# Side-chain substitutions in a minibinder against a PaaI family thioesterase

Target, a PaaI family thioesterase from Alphaproteobacteria: MTPSIFDSLGDKPKMAEMVGWEFIANDKDARTVSLSFVASELFSNPMGYVHGGFLSTMLDETMGSALVATTDAEFFGTTISMTTDFCRPAFCGKIFAEGRVTTMGKSVAFLEGTLTDDKGKLIARSTASYKLHPFVRPEKKTAASAAEAVDA

Starting minibinder, 65 residues: SLKGITYEEAREYFESLPGSTDDPDFEKRAETFYELLKKAGESDSEKEYDNYKSAALIYAAMYAH

The two are predicted to dock like this:
Amino acid sequence: MTPSIFDSLGDKPKMAEMVGWEFIANDKDARTVSLSFVASELFSNPMGYVHGGFLSTMLDETMGSALVATTDAEFFGTTISMTTDFCRPAFCGKIFAEGRVTTMGKSVAFLEGTLTDDKGKLIARSTASYKLHPFVRPEKKTAASAAEAVDA
Amino acid sequence: SLKGITYEEAREYFESLPGSTDDPDFEKRAETFYELLKKAGESDSEKEYDNYKSAALIYAAMYAH
């Protein structure tokens, strides 16, 4: 399966739908997630250049997804700090993203992310730190029916 | 393993997430989550399993508060 597995579902949160979010793949050994986005004219200046704030939103979503995938949703992250380099102009259209967990601490994780265009050119890169929050902590009340759904 | 996961098992997990039941479209979200987990359980390779499982978990995380 090479296309996004969400293509046929059509149901996404409003933020994900607004930025055209699609899941492509994860690599547990590399601790990476690959996503794609669609930058519409709504996010661009009249010259067709996508505003950096929306590129940063794509990077933040991608890095957060890498944390969730790498930890099998034991944790989710809230952004403490994020530094983005805007390396090339981004135009409307499909944007490819990769996020990676670089280091896991006790209460903070460190991540990096990249955006590339459909020709593989680097658009932007980020590094970030995220505060870790327990996402799913099974209490005994749910153990009977969900025990095998997610290893937690 | 997710092989043979039922909608009710997936729904119960999704229901346990913070804030999920406040969504007026909760049932639609739970069905989407279930379909991804079901595809993970039907996968023949470890890579396909991991992709569907991670997609399901990332999807669910978008609805947590």

The binder's third helix lies on a largely hydrophobic target surface that includes Phe6, Pro13, Trp21, Phe23 and Val68. Its second helix meets target Leu9 and Asp11, and its first reaches target Phe135. All structures and binding changes here are computed by a model, not measured.

Each mutant is built on and compared with the parent, the best design so far. Substitutions are always in the binder.

## Glu12Phe

Q: Is the binder improved by Glu12Phe?

A: It appears not; predicted binding hardly changes. Glu12, in the first helix, has no steady partner. Phenylalanine rests against target Thr142, and binder Tyr13 gains target Ala146, but these contacts seem to add little. The parent stays.

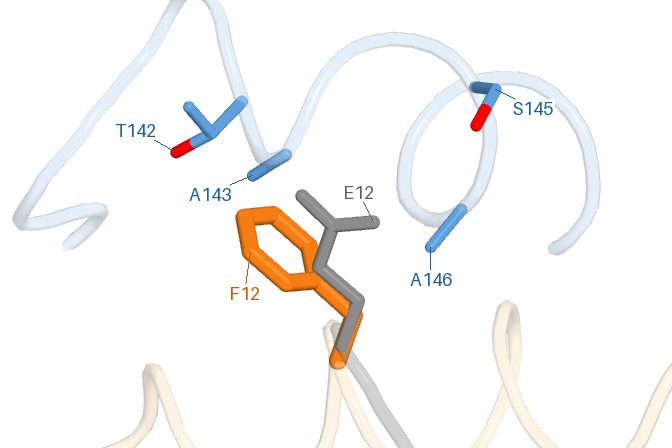
Glu12Phe, with the old side chain gray, the new one orange, and target Thr142, Ala143, Ser145 and Ala146 blue. Here and below, any dashes link polar atoms that lie close in one sampled model; the text goes by what most predictions agree on, which may be fewer bonds.

## Asn51Met

Q: My budget covers only mutants that improve binding. Does Asn51Met qualify?

A: It doesn't; predicted binding goes down. In the third helix, Asn51 touches target Phe23 and Ala25 and hydrogen-bonds to the backbone of target Asn26. Methionine lacks the amide for that bond, a plausible cause, although the mutant cannot be placed reliably.

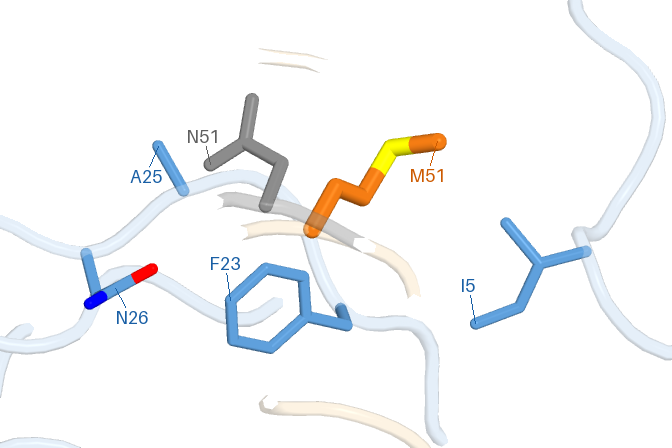
Asn51Met beside target Phe23, Ala25 and Asn26.

## Tyr59Gln

Q: Is Tyr59Gln positive, negative or null for affinity?

A: Null, the model suggests. Tyr59, in the third helix, lies against target Phe6 and Pro13 and hydrogen-bonds to target Asp11. Glutamine only grazes target Pro13 and Trp21. A new backbone hydrogen bond between binder Ser16 and target Arg137 may offset the loss.

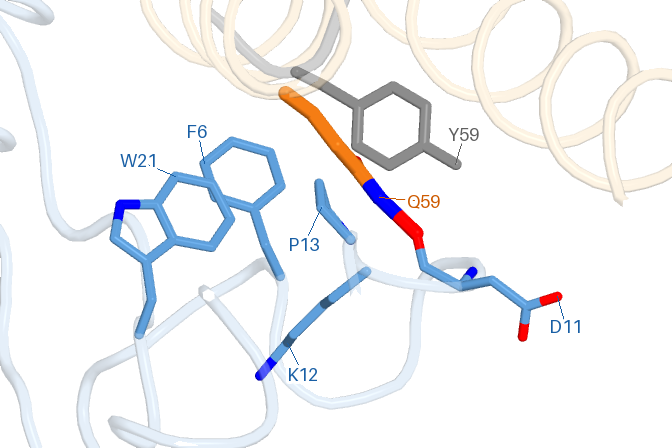
Tyr59Gln among target Phe6, Asp11, Pro13 and Trp21.

## Glu12His/Leu36Phe

Q: I'm considering ordering Glu12His/Leu36Phe. Does it bind better or worse than the parent?

A: Neither; it is predicted to bind about the same. His12 brushes target Thr142 and Ala143. In the second helix, Phe36 keeps leucine's partners, target Phe6 and Leu9, and adds Ile5. The ring reaches farther, but the pair brings no net benefit.

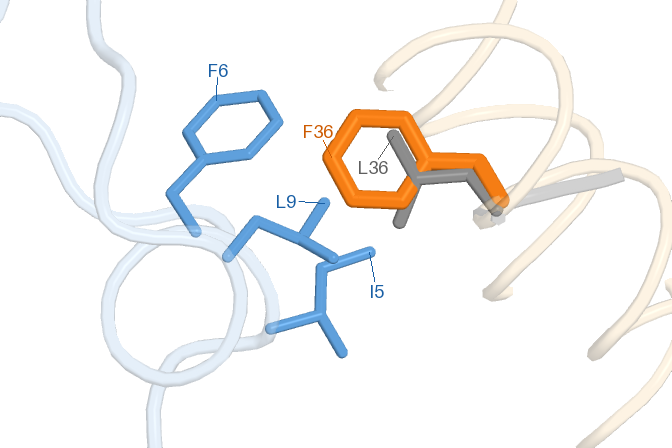
Leu36Phe beside target Ile5, Phe6 and Leu9.

## Leu2Ile

Q: Does Leu2Ile improve the binder?

A: Apparently not; modelled binding stays level. Leu2, in the N-terminal loop, touches target Ala149, whereas isoleucine finds no lasting partner. That contact therefore seems dispensable, and the starting design remains the parent.

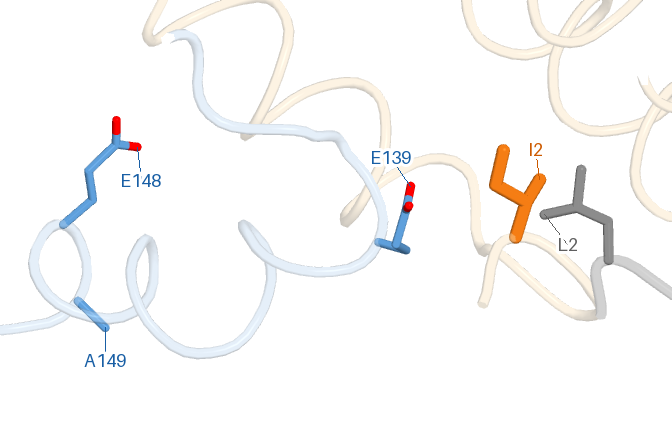
Leu2Ile with target Glu139, Glu148 and Ala149.

## Ala55Leu/Tyr63Trp

Q: I can pay only for improved binding. Does Ala55Leu/Tyr63Trp qualify?

A: It qualifies; predicted binding goes up. In the third helix, Ala55 meets target Ile5, Phe6 and Phe23, and leucine trades Ile5 for Trp21. Trp63 keeps tyrosine's contact with target Pro13 and adds Lys12. Elsewhere, binder Tyr13 and Ser16 gain contacts while Leu36 loses its own.

Both larger side chains probably bury more surface, but neither can be credited alone. This mutant becomes the parent.

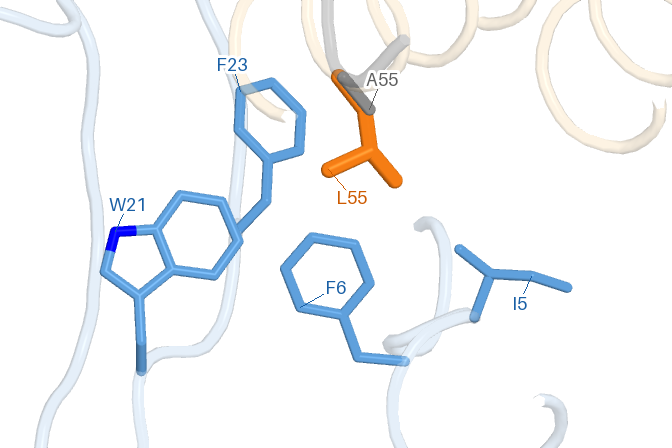
Ala55Leu among target Ile5, Phe6, Trp21 and Phe23.

## Leu55Tyr

Q: How does Leu55Tyr rate for affinity: positive, negative or null?

A: Most likely positive, by the prediction. Tyrosine retains leucine's contacts with target Phe6, Trp21 and Phe23, reaches target Leu9, and hydrogen-bonds to the backbone of target Asp7. A ring with a polar tip seems well suited to an aromatic pocket edged by accessible backbone. Tyr55 is carried forward.

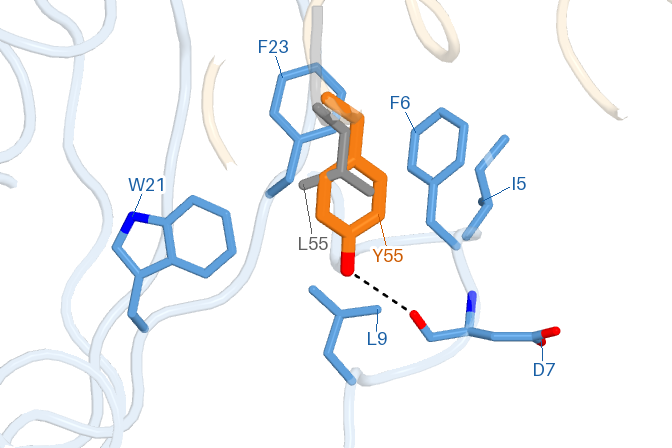
Leu55Tyr with target Phe6, Asp7, Leu9, Trp21 and Phe23.

## Ala10Glu/Ala64Leu

Q: Before I order Ala10Glu/Ala64Leu, does it bind better or worse than the parent?

A: Worse; computed binding drops. Position 10, in the first helix, has no steady target contact either way. Near the C-terminus, Leu64 meets target Phe135 just as alanine does. The binder shifts, however, and its Leu2, Tyr13 and Ser16 lose contacts. Either substitution could be responsible, and neither is kept.

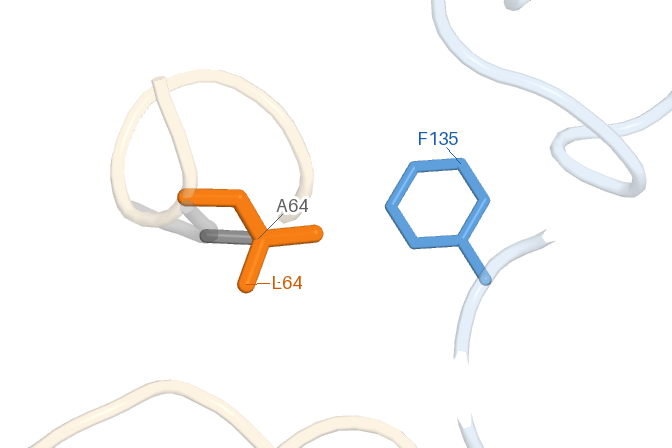
Ala64Leu beside target Phe135.

## Tyr52Phe

Q: Is the binder improved by Tyr52Phe?

A: It appears not; predicted binding worsens. Tyr52, in the third helix, sits against target Phe6, which phenylalanine scarcely reaches. Binder Tyr55 also loses target Leu9. The hydroxyl may help position the ring, although it shows no hydrogen bond to the target.

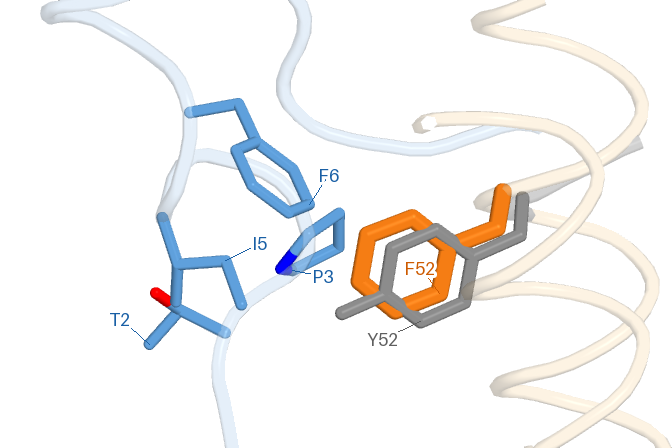
Tyr52Phe near target Pro3, Ile5 and Phe6.

## Met62Leu

Q: With funds only for stronger binders, does Met62Leu qualify?

A: It doesn't; modelled binding is flat. Both side chains reach from the third helix to target Pro13, Ala16 and Trp21. This patch seems to accept either a flexible or a branched hydrophobic residue of this size. Met62 stays.

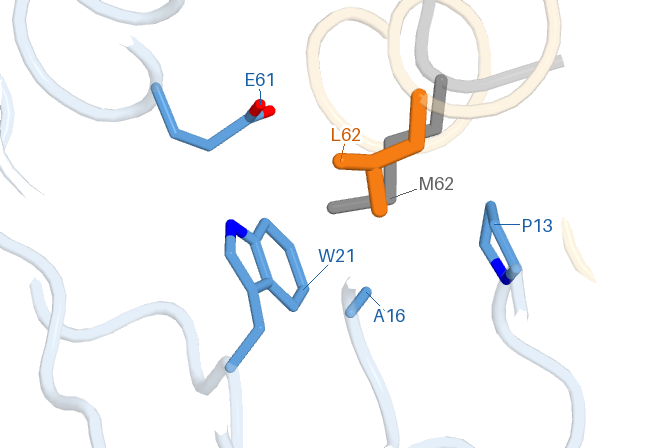
Met62Leu with target Pro13, Ala16 and Trp21.

## Glu9Ile/Tyr13Met

Q: Is Glu9Ile/Tyr13Met positive, negative or null for affinity?

A: Probably negative, according to the model. In the first helix, position 9 only skims the target, at Ala146 before and Ser145 after. Tyr13 lies against target Val136, Ala146, Ala147 and Val150, whereas methionine meets target Pro138 and Thr142, and the binder shifts. Losing the broad ring may unseat the helix, but the two effects cannot be separated.

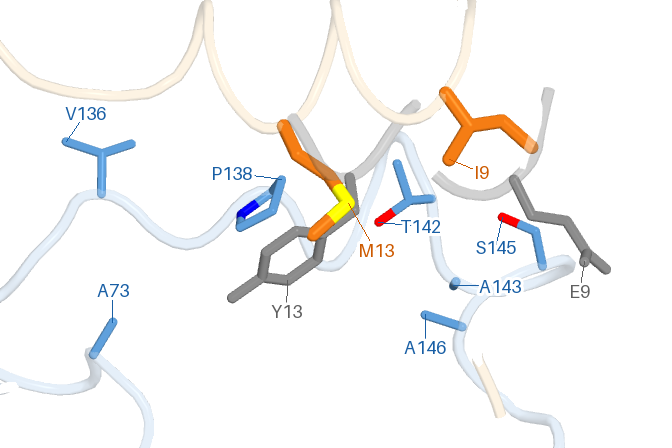
Glu9Ile/Tyr13Met with target Val136, Pro138, Thr142, Ser145 and Ala146.

## Leu37Val

Q: If I order Leu37Val, should I expect better or worse binding than the parent's?

A: Neither; the prediction is about the same. Leu37 reaches from the second helix to target Val150, and the shorter valine has no steady contact. That interaction apparently contributes little.

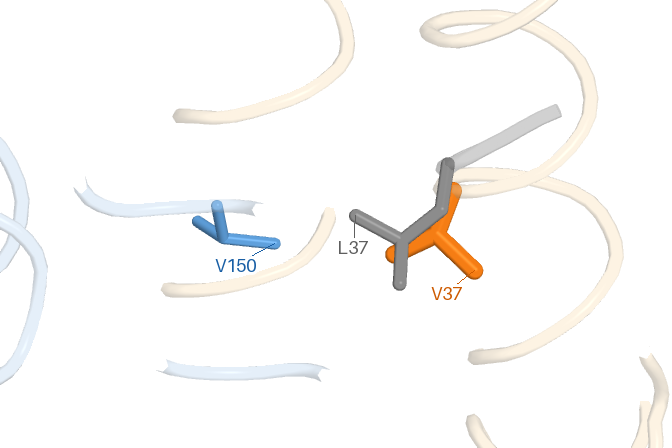
Leu37Val near target Val150.

## Pro18Val

Q: Does Pro18Val improve the binder?

A: It appears so; predicted binding strengthens. Pro18, in the first helix, touches target Phe135 and Arg137, while valine has no steady partner, and binder Tyr13, Ser16 and Ala64 also lose contacts. The contacts do not explain the gain, though removing proline's backbone constraint might let the helix settle differently. Val18 joins the parent.

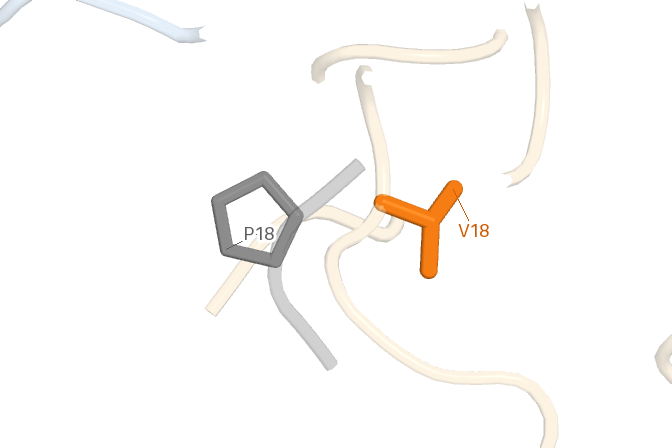
Pro18Val, with the old binder laid onto the new pose and no target residue close enough to draw.

## Leu2Phe/Ile58Glu

Q: My budget is reserved for gains in binding. Does Leu2Phe/Ile58Glu qualify?

A: It doesn't; predicted binding falls steeply. In the parent, Leu2 touches target Val150, and Ile58, in the third helix, nestles among target Trp21, Phe23, Val33 and Ser65. The model finds no dependable placement for the mutant. Burying a charge in that mostly nonpolar pocket is the likelier cause, though Phe2 may contribute.

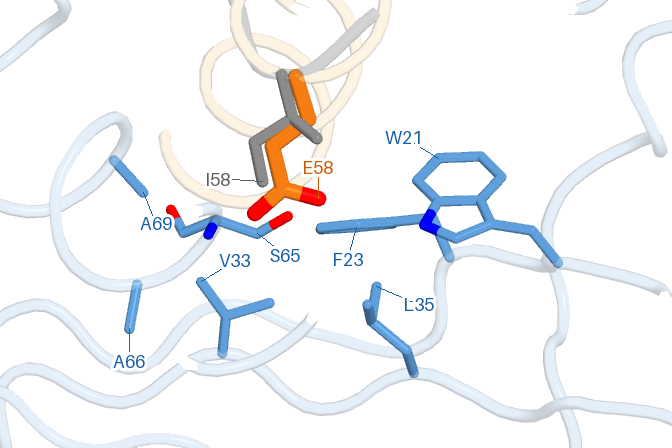
Ile58Glu, laid onto the parent's pose, among target Trp21, Phe23, Val33 and Ser65.

## Leu17His

Q: Would you rate Leu17His positive, negative or null for affinity?

A: Negative, most likely, as modelled. Both residues reach from the first helix to target Phe135, so a change of partner is not the explanation. The more polar histidine may simply be a poorer match for that nonpolar ring.

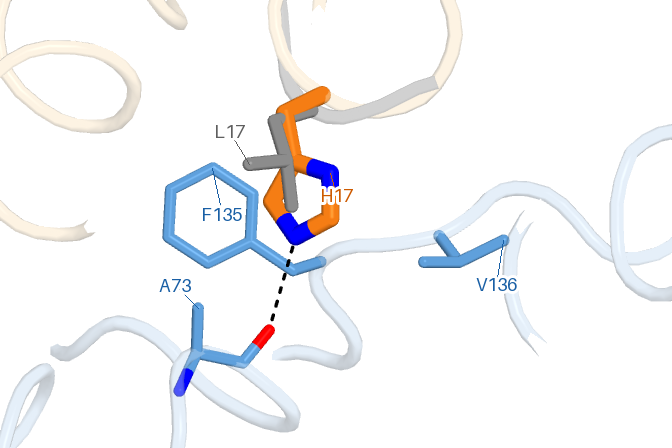
Leu17His beside target Ala73, Phe135 and Val136.

## Leu2Lys/Ser54Gly

Q: I'm deciding whether to order Leu2Lys/Ser54Gly. Does it bind better or worse than the parent?

A: Neither; expected binding is much the same. Position 2 exchanges target Val150 for Ala152. In the third helix, glycine gives up serine's hydrogen bond to target Asn26 and only brushes target Phe23, Asn26 and Ala69. New packing by binder Ile5, Leu17 and Ile58 may compensate. The parent stays.

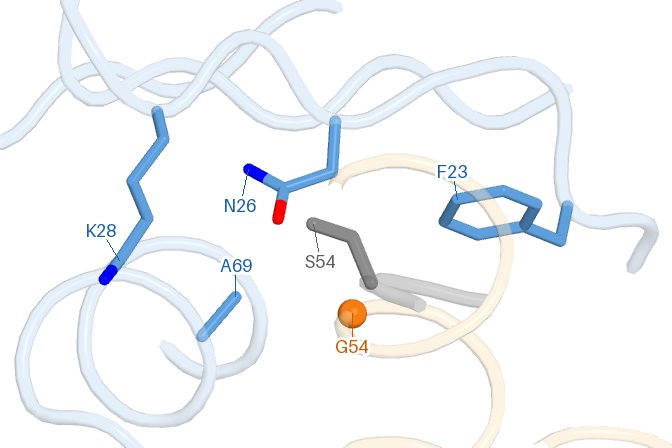
Ser54Gly with target Phe23, Asn26, Lys28 and Ala69.

## What the predictions favor

The best design carries Pro18Val/Ala55Tyr/Tyr63Trp. It is predicted to bind far better than the start, with a confidently modelled interface.

Its sequence: SLKGITYEEAREYFESLVGSTDDPDFEKRAETFYELLKKAGESDSEKEYDNYKSYALIYAAMWAH

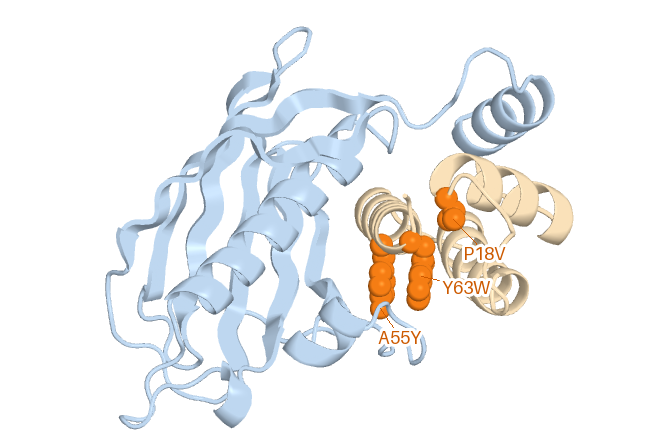
The final complex, with the target pale blue, the binder pale orange, and side chains that differ from the start as orange spheres.

The predictions favor a hydrophobic face on the binder's third helix, set against target Phe6, Trp21 and Phe23. Tyrosine suits binder position 55, where it combines aromatic packing with a hydrogen bond to the target backbone. Alongside it, the favored binder has a nonpolar Ile58, methionine or leucine at 62, the amide of Asn51 and the hydroxyl-bearing Tyr52. Its Trp63 covers target Lys12 and Pro13, though that substitution is tested only in a pair.

In the binder's first helix, the model prefers leucine to histidine at 17 and valine to proline at 18, and probably favors the ring of Tyr13. Contacts gained at 12 or lost at 2 and 37 seem to matter little. The changes to avoid are methionine at 51, loss of the hydroxyl at 52, added polarity at 17 and, judging from a double mutant, a buried charge at 58.